Researcher: Which surface does this nanobody cover? Its target is the activator of photopigment and puc expression from Phyllobacteriaceae, possibly a single domain of it.

Target: MYDQSLGVIRNLRSLPNWCAAKGTTLPDIRLTYVSTLRPVVAETDIRDLVAKAAEFNSAHGITGVLAVDGNRVCQILEGPETVVSALFKSIQHDQRHHTVVMLERRGIEKSGFESWGMVRQKMIDIVQHALTS

Starting nanobody: EVQLVESGGGVVQPGGSLRLSCVASRIISDLDIMAWYRQTPGNQRDWLATILSGGVTRYADSVKGRFTVSRDNAKNTVYLQMNSLRPEDTALYYCRDFFRDYWGQGTLVTVSS

Here is the predicted structure of the unmutated complex.
Amino acid sequence: MYDQSLGVIRNLRSLPNWCAAKGTTLPDIRLTYVSTLRPVVAETDIRDLVAKAAEFNSAHGITGVLAVDGNRVCQILEGPETVVSALFKSIQHDQRHHTVVMLERRGIEKSGFESWGMVRQKMIDIVQHALTS
Amino acid sequence: EVQLVESGGGVVQPGGSLRLSCVASRIISDLDIMAWYRQTPGNQRDWLATILSGGVTRYADSVKGRFTVSRDNAKNTVYLQMNSLRPEDTALYYCRDFFRDYWGQGTLVTVSS
Repeated sequence: MYDQSLGVIRNLRSLPNWCAAKGTTLPDIRLTYVSTLRPVVAETDIRDLVAKAAEFNSAHGITGVLAVDGNRVCQILEGPETVVSALFKSIQHDQRHHTVVMLERRGIEKSGFESWGMVRQKMIDIVQHALTS
Repeated sequence: EVQLVESGGGVVQPGGSLRLSCVASRIISDLDIMAWYRQTPGNQRDWLATILSGGVTRYADSVKGRFTVSRDNAKNTVYLQMNSLRPEDTALYYCRDFFRDYWGQGTLVTVSS
């Protein structure tokens, strides 16, 4: 059971703060990874994780989606490079999944997501979205 | 299970400094995401600062430039250095292990003129 619909993409920042770009501000990035949940992870564990992740991501300027298809996971994270990179390092060592594979890491000028949330969709559909958008 | 114990609170004059400590009962690694919050009576806890892996930090606008979060993994301790304190910084300060969702008991900071 679950879910929370993805936010509607709009109200993208029209102008970055170019005055702070050099040496003090990194551009936003998109980072996409896939992984496999361990069998011990219950549905309630996923729901608790999603609630905490939504709180964290909202507070730290991260948008995106966590897609779950059975025990397969694909996540798209967008936000400040330093925050997204540090969060991903913690994600790579999270005991609730394994076989974490980064599919893409690139700079972006505008976010493709208005907020962060979880969906239950077929893995192929989410991976195609991540790689073609 | 992780227990977090904050300390270092006290009474200080405006413009003063305090360093808060948060000691964990179990090893806190560089991969653990730790945060500081504060709360005044009758209000919800306000987020102040977060420290992530690699020493990456983020701050609420209200404390940016005045407060610094850091950690010493050898001591299982997270710090909040608070400078240029103001009366409105008077609050109970909490440490949080964000994704394990453990909180300390809080340490009281009073800034009075």

Modeller: It covers a mostly helical patch that mixes hydrophobic, polar and charged side chains. All structures and binding changes here are computed, not measured. Numbering runs sequentially along each chain, without an antibody scheme, and each round is compared with the reference, the best design so far.

Researcher: Up, down or flat: binding after T50I in CDR2?

Modeller: Down, by prediction. T50 lies against the target's H60 and hydrogen-bonds to it, while the mutant has no reliable pose. Isoleucine keeps the branching but adds bulk and loses the hydroxyl, which suggests that a small polar group suits this spot. T50 stays.

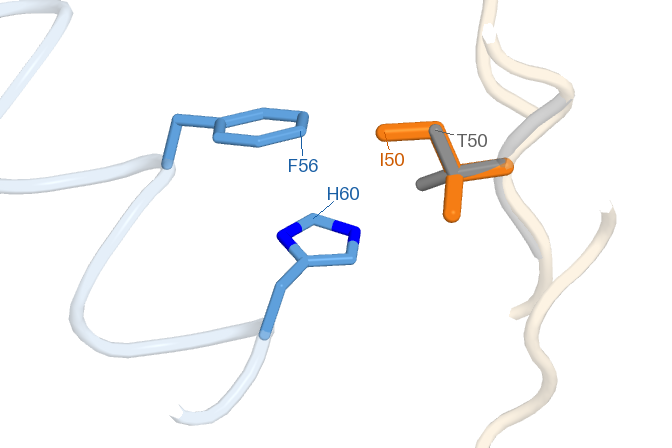
T50I laid onto the reference pose, with the old side chain gray, the new one orange, and target F56 and H60 blue. Each close-up shows one of several predicted models, with close polar atoms joined by dashes; the text goes by what most predictions agree on, which may be fewer bonds.

Researcher: How would you describe the impact of S53G, also in CDR2?

Modeller: Negative, the predictions say. Serine hydrogen-bonds to the backbone of target A86, a residue glycine only grazes. Elsewhere, binder F99 gains contact with target L87, but binder L52 loses target F56. Lost contacts and a looser loop could both contribute, and the mutation is dropped.

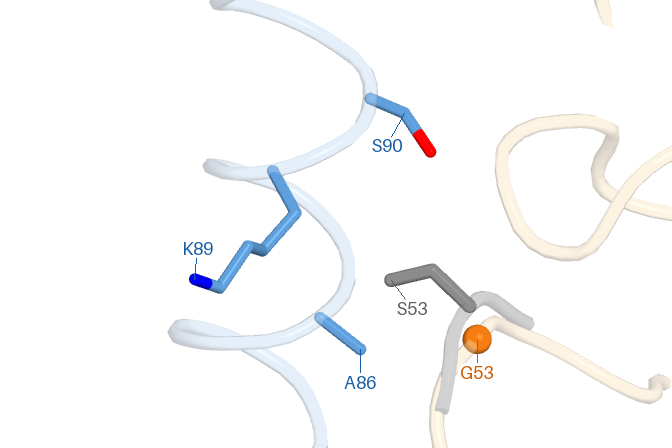
S53G beside target A86, K89 and S90.

Researcher: True or false: S53N binds less tightly than the reference?

Modeller: True, it is predicted to bind less tightly. Asparagine keeps the hydrogen bond to the target's A86 backbone and also rests against A86 and K89, so the contacts don't explain the decline. The reference is unchanged.

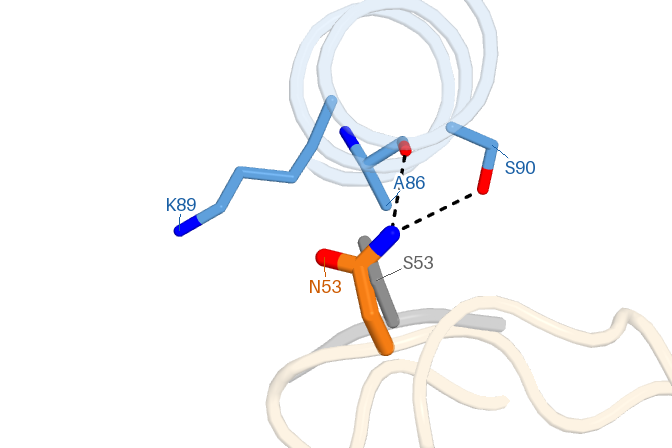
S53N beside target A86, K89 and S90.

Researcher: Briefly: R96H in the binder's CDR3, and binding?

Modeller: It badly impairs predicted binding. Arginine forms a salt bridge with target E55, whereas the histidine variant cannot be placed with confidence. Being shorter and mostly neutral, histidine probably cannot replace that charge pair. Arginine stays.

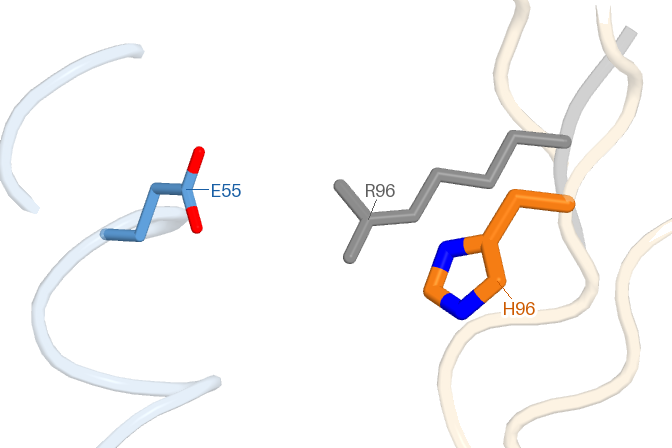
Binder mutation R96H with target E55.

Researcher: Which way does F99Y, further along CDR3, shift affinity?

Modeller: Downward; the expected drop is large. F99 sits against target K52 and F56, and no dependable pose emerges with tyrosine. The only addition is a hydroxyl, which may be costly to accommodate among the target's side chains. F99 is retained.

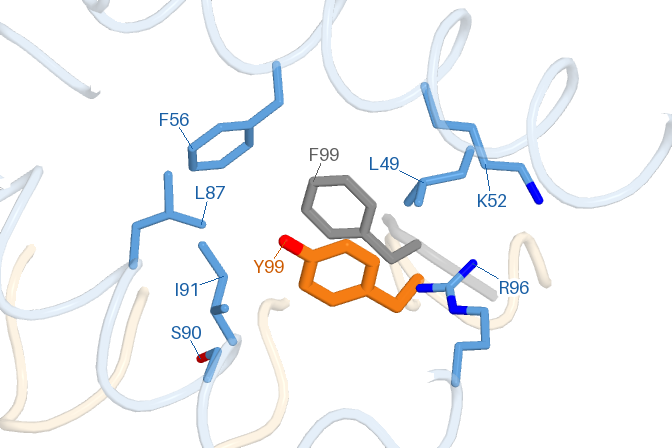
F99Y among target residues including K52, F56 and L87.

Researcher: Does V56D, in CDR2, bind more tightly than the reference?

Modeller: No, far less tightly in the model. Valine covers target T82 and A86, and the mutant's placement is uncertain. Aspartate would plausibly have to shed water there without a positive partner to compensate. Valine remains.

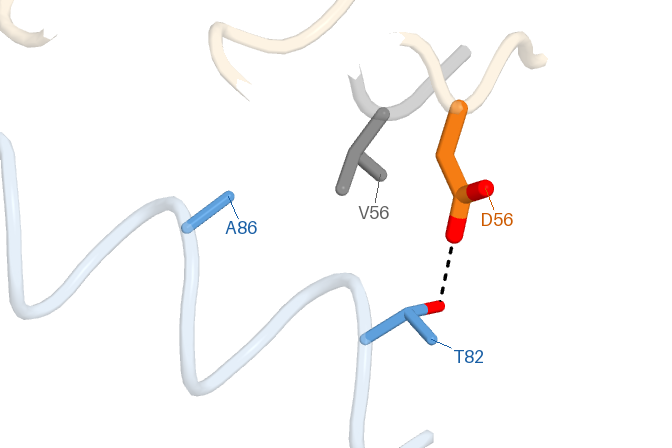
V56D near target T82 and A86.

Researcher: Up, down or flat after D101W in CDR3?

Modeller: Predicted binding is sharply down. D101 touches target K52, while tryptophan yields no trustworthy pose. Removing a negative charge near lysine may hurt, as may adding a bulky ring, and this round cannot separate the two. D101 stays.

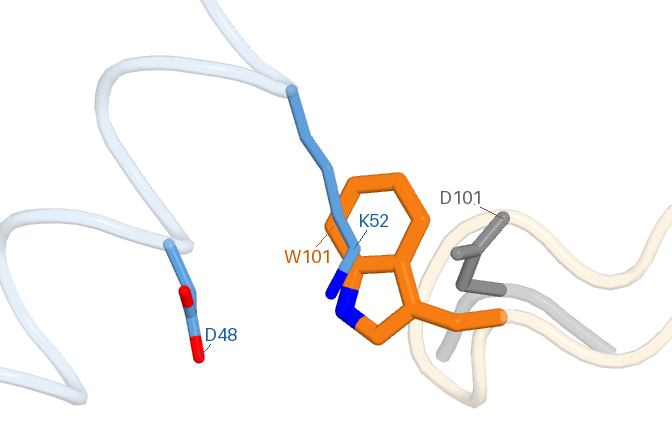
D101W laid onto the reference pose, with target D48 and K52.

Researcher: What is the impact of L31H in CDR1?

Modeller: Positive, as computed, so this becomes the reference. Leucine contacts target K89 and H93, and its backbone hydrogen-bonds to target S90. Histidine keeps that bond and the H93 contact but gives up K89, while binder I33 now reaches S90. A polar ring may suit these polar neighbours better, or the benefit may come through I33.

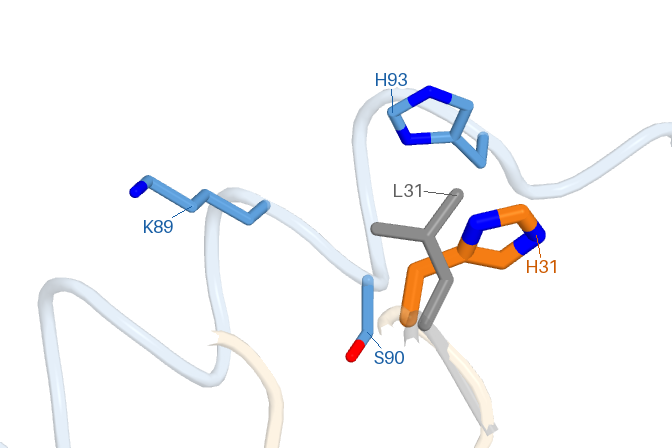
L31H with target K89, S90 and H93.

Researcher: True or false: with H31 in place, binder mutation R96Y weakens binding?

Modeller: True, and greatly, by prediction. The reference has its salt bridge to target E55, but the mutant has no convincing pose. Both ring replacements fare poorly, pointing to a need for arginine's charge and reach. Arginine is kept.

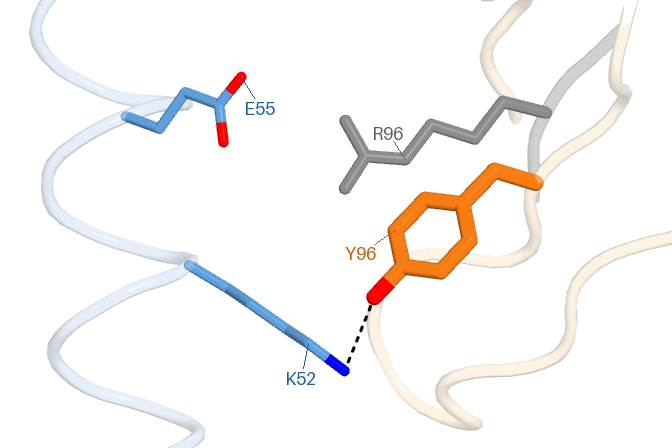
Binder mutation R96Y with target K52 and E55.

Researcher: Briefly: L52Y in CDR2?

Modeller: It severely impairs modelled binding. Leucine nestles against target F56 and A86, bridging the two helical stretches. The tyrosine variant cannot be positioned reliably, perhaps because its long, rigid side chain does not fit that space. L52 stays.

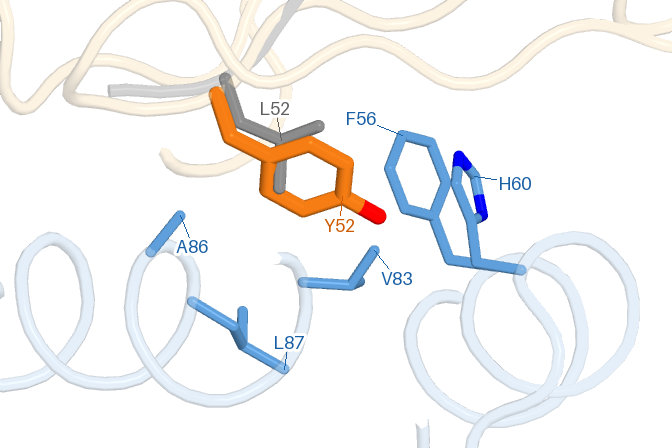
L52Y among target F56, H60, V83, A86 and L87.

Researcher: Which way does F99Y shift affinity now that the reference carries H31?

Modeller: Downward; predicted affinity drops, though less steeply than before. In this reference, F99 meets target L49, K52, A53 and F56. Tyrosine keeps L49 and K52 but loses A53 and F56, consistent with the hydroxyl displacing the ring from its hydrophobic seat. The mutation is again set aside.

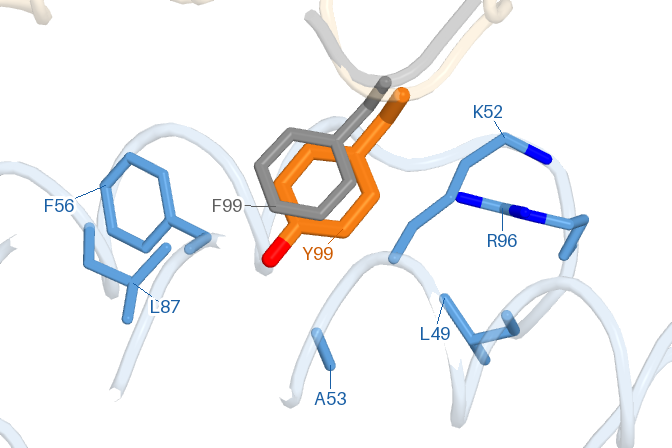
F99Y among target residues including L49, K52, A53 and F56.

Researcher: Does V56L, back in CDR2, bind more tightly than the reference?

Modeller: No, it is expected to bind less tightly. Leucine keeps valine's contact with target T82 but trades A86 for V83. The penalty is milder than with aspartate, suggesting that nonpolar character helps but a compact shape matters too. V56 remains.

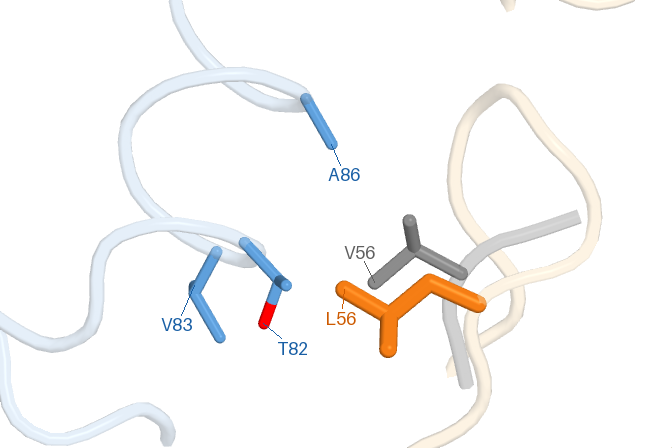
V56L near target T82, V83 and A86.

Researcher: Up, down or flat: binding after S53P in the same loop?

Modeller: Up, in the predictions, and P53 joins H31 in the new reference. Going into this round, serine leans on target K89, without its original hydrogen bond to A86. Proline fits against A86, K89 and S90. Its compact ring may broaden the contact while steadying the loop, a restraint that neither glycine nor asparagine offers.

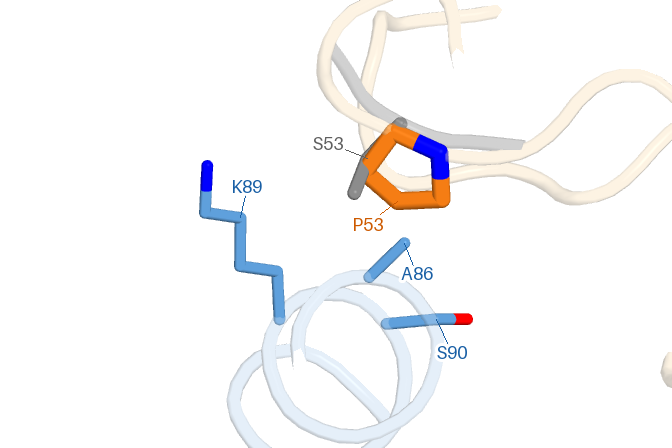
S53P beside target A86, K89 and S90.

Researcher: How would you describe the impact of L52I next door?

Modeller: Strongly negative, as modelled. Leucine still touches target F56 and A86, whereas isoleucine leaves the pose unresolved. The two are equal in size and both hydrophobic, so together with L52Y this suggests that exact shape matters. Leucine is kept.

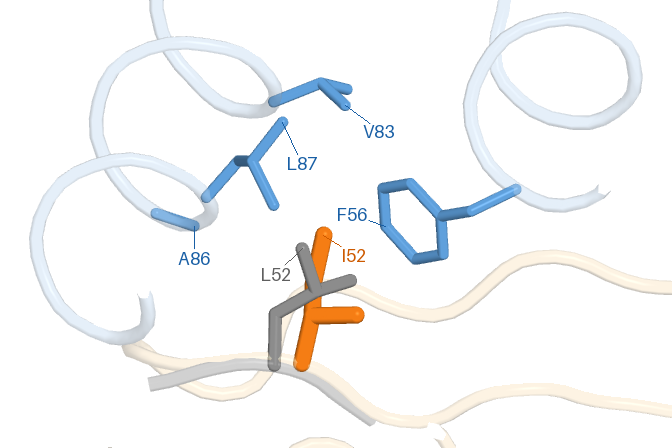
L52I among target F56, V83, A86 and L87.

Researcher: True or false: F99L in CDR3 binds less tightly than the reference?

Modeller: True, far less tightly by prediction. Phenylalanine here lies against target K52, A53, F56 and L87, while leucine merely brushes the target's K52, S90 and R96. A smaller aliphatic side chain apparently cannot fill the ring's place. F99 stays.

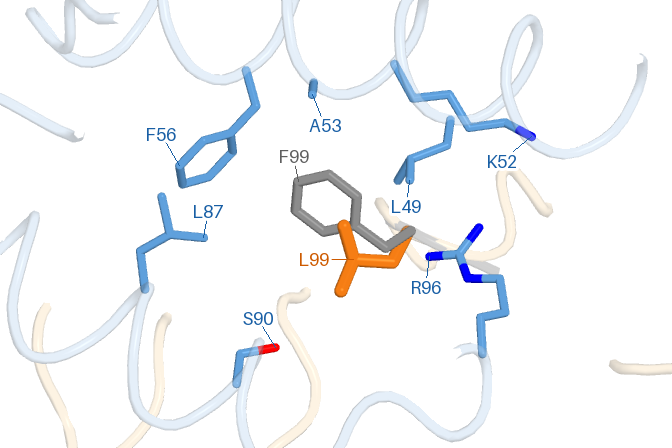
F99L among target residues including K52, A53, F56, L87, S90 and R96.

Researcher: Which design comes out best overall?

Modeller: The one carrying L31H and S53P. It is predicted to bind far better than the starting nanobody, with a confidently modelled interface.

Final nanobody: EVQLVESGGGVVQPGGSLRLSCVASRIISDHDIMAWYRQTPGNQRDWLATILPGGVTRYADSVKGRFTVSRDNAKNTVYLQMNSLRPEDTALYYCRDFFRDYWGQGTLVTVSS

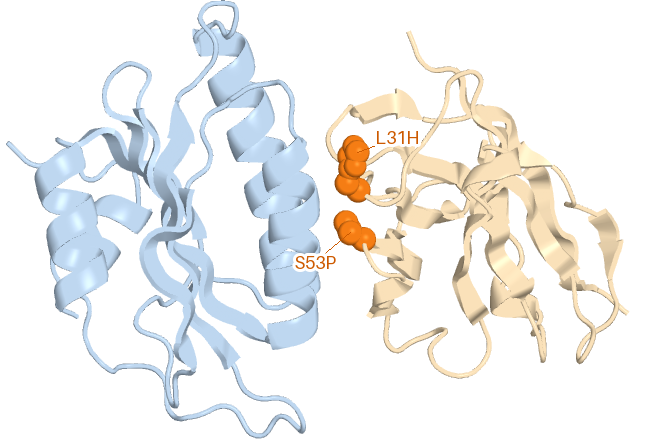
The final complex, with the target pale blue, the binder pale orange, and the side chains from L31H and S53P as orange spheres.

Researcher: What does this target want from a binder?

Modeller: The predictions favor closely fitted nonpolar side chains around target F56 and A86. On the binder, that means leucine at 52, compact valine at 56 and phenylalanine at 99. Binder I33 and F98 also cover target F56, though neither is varied in these rounds.

Around that core, they favor polar partners: binder R96 for target E55, the hydroxyl of binder T50 for target H60, and the small, acidic binder D101 beside target K52. Along the target's stretch from A86 to H93, they prefer histidine at binder position 31 and rigid proline at 53.

They disfavor charge or extra length at binder position 56, neutral rings at 96, tryptophan at 101, and glycine or asparagine at 53. Even conservative-looking mutations such as T50I, L52I, F99Y and F99L lower predicted binding, so hydrophobicity alone seems a poor guide on this surface unless the shape also fits.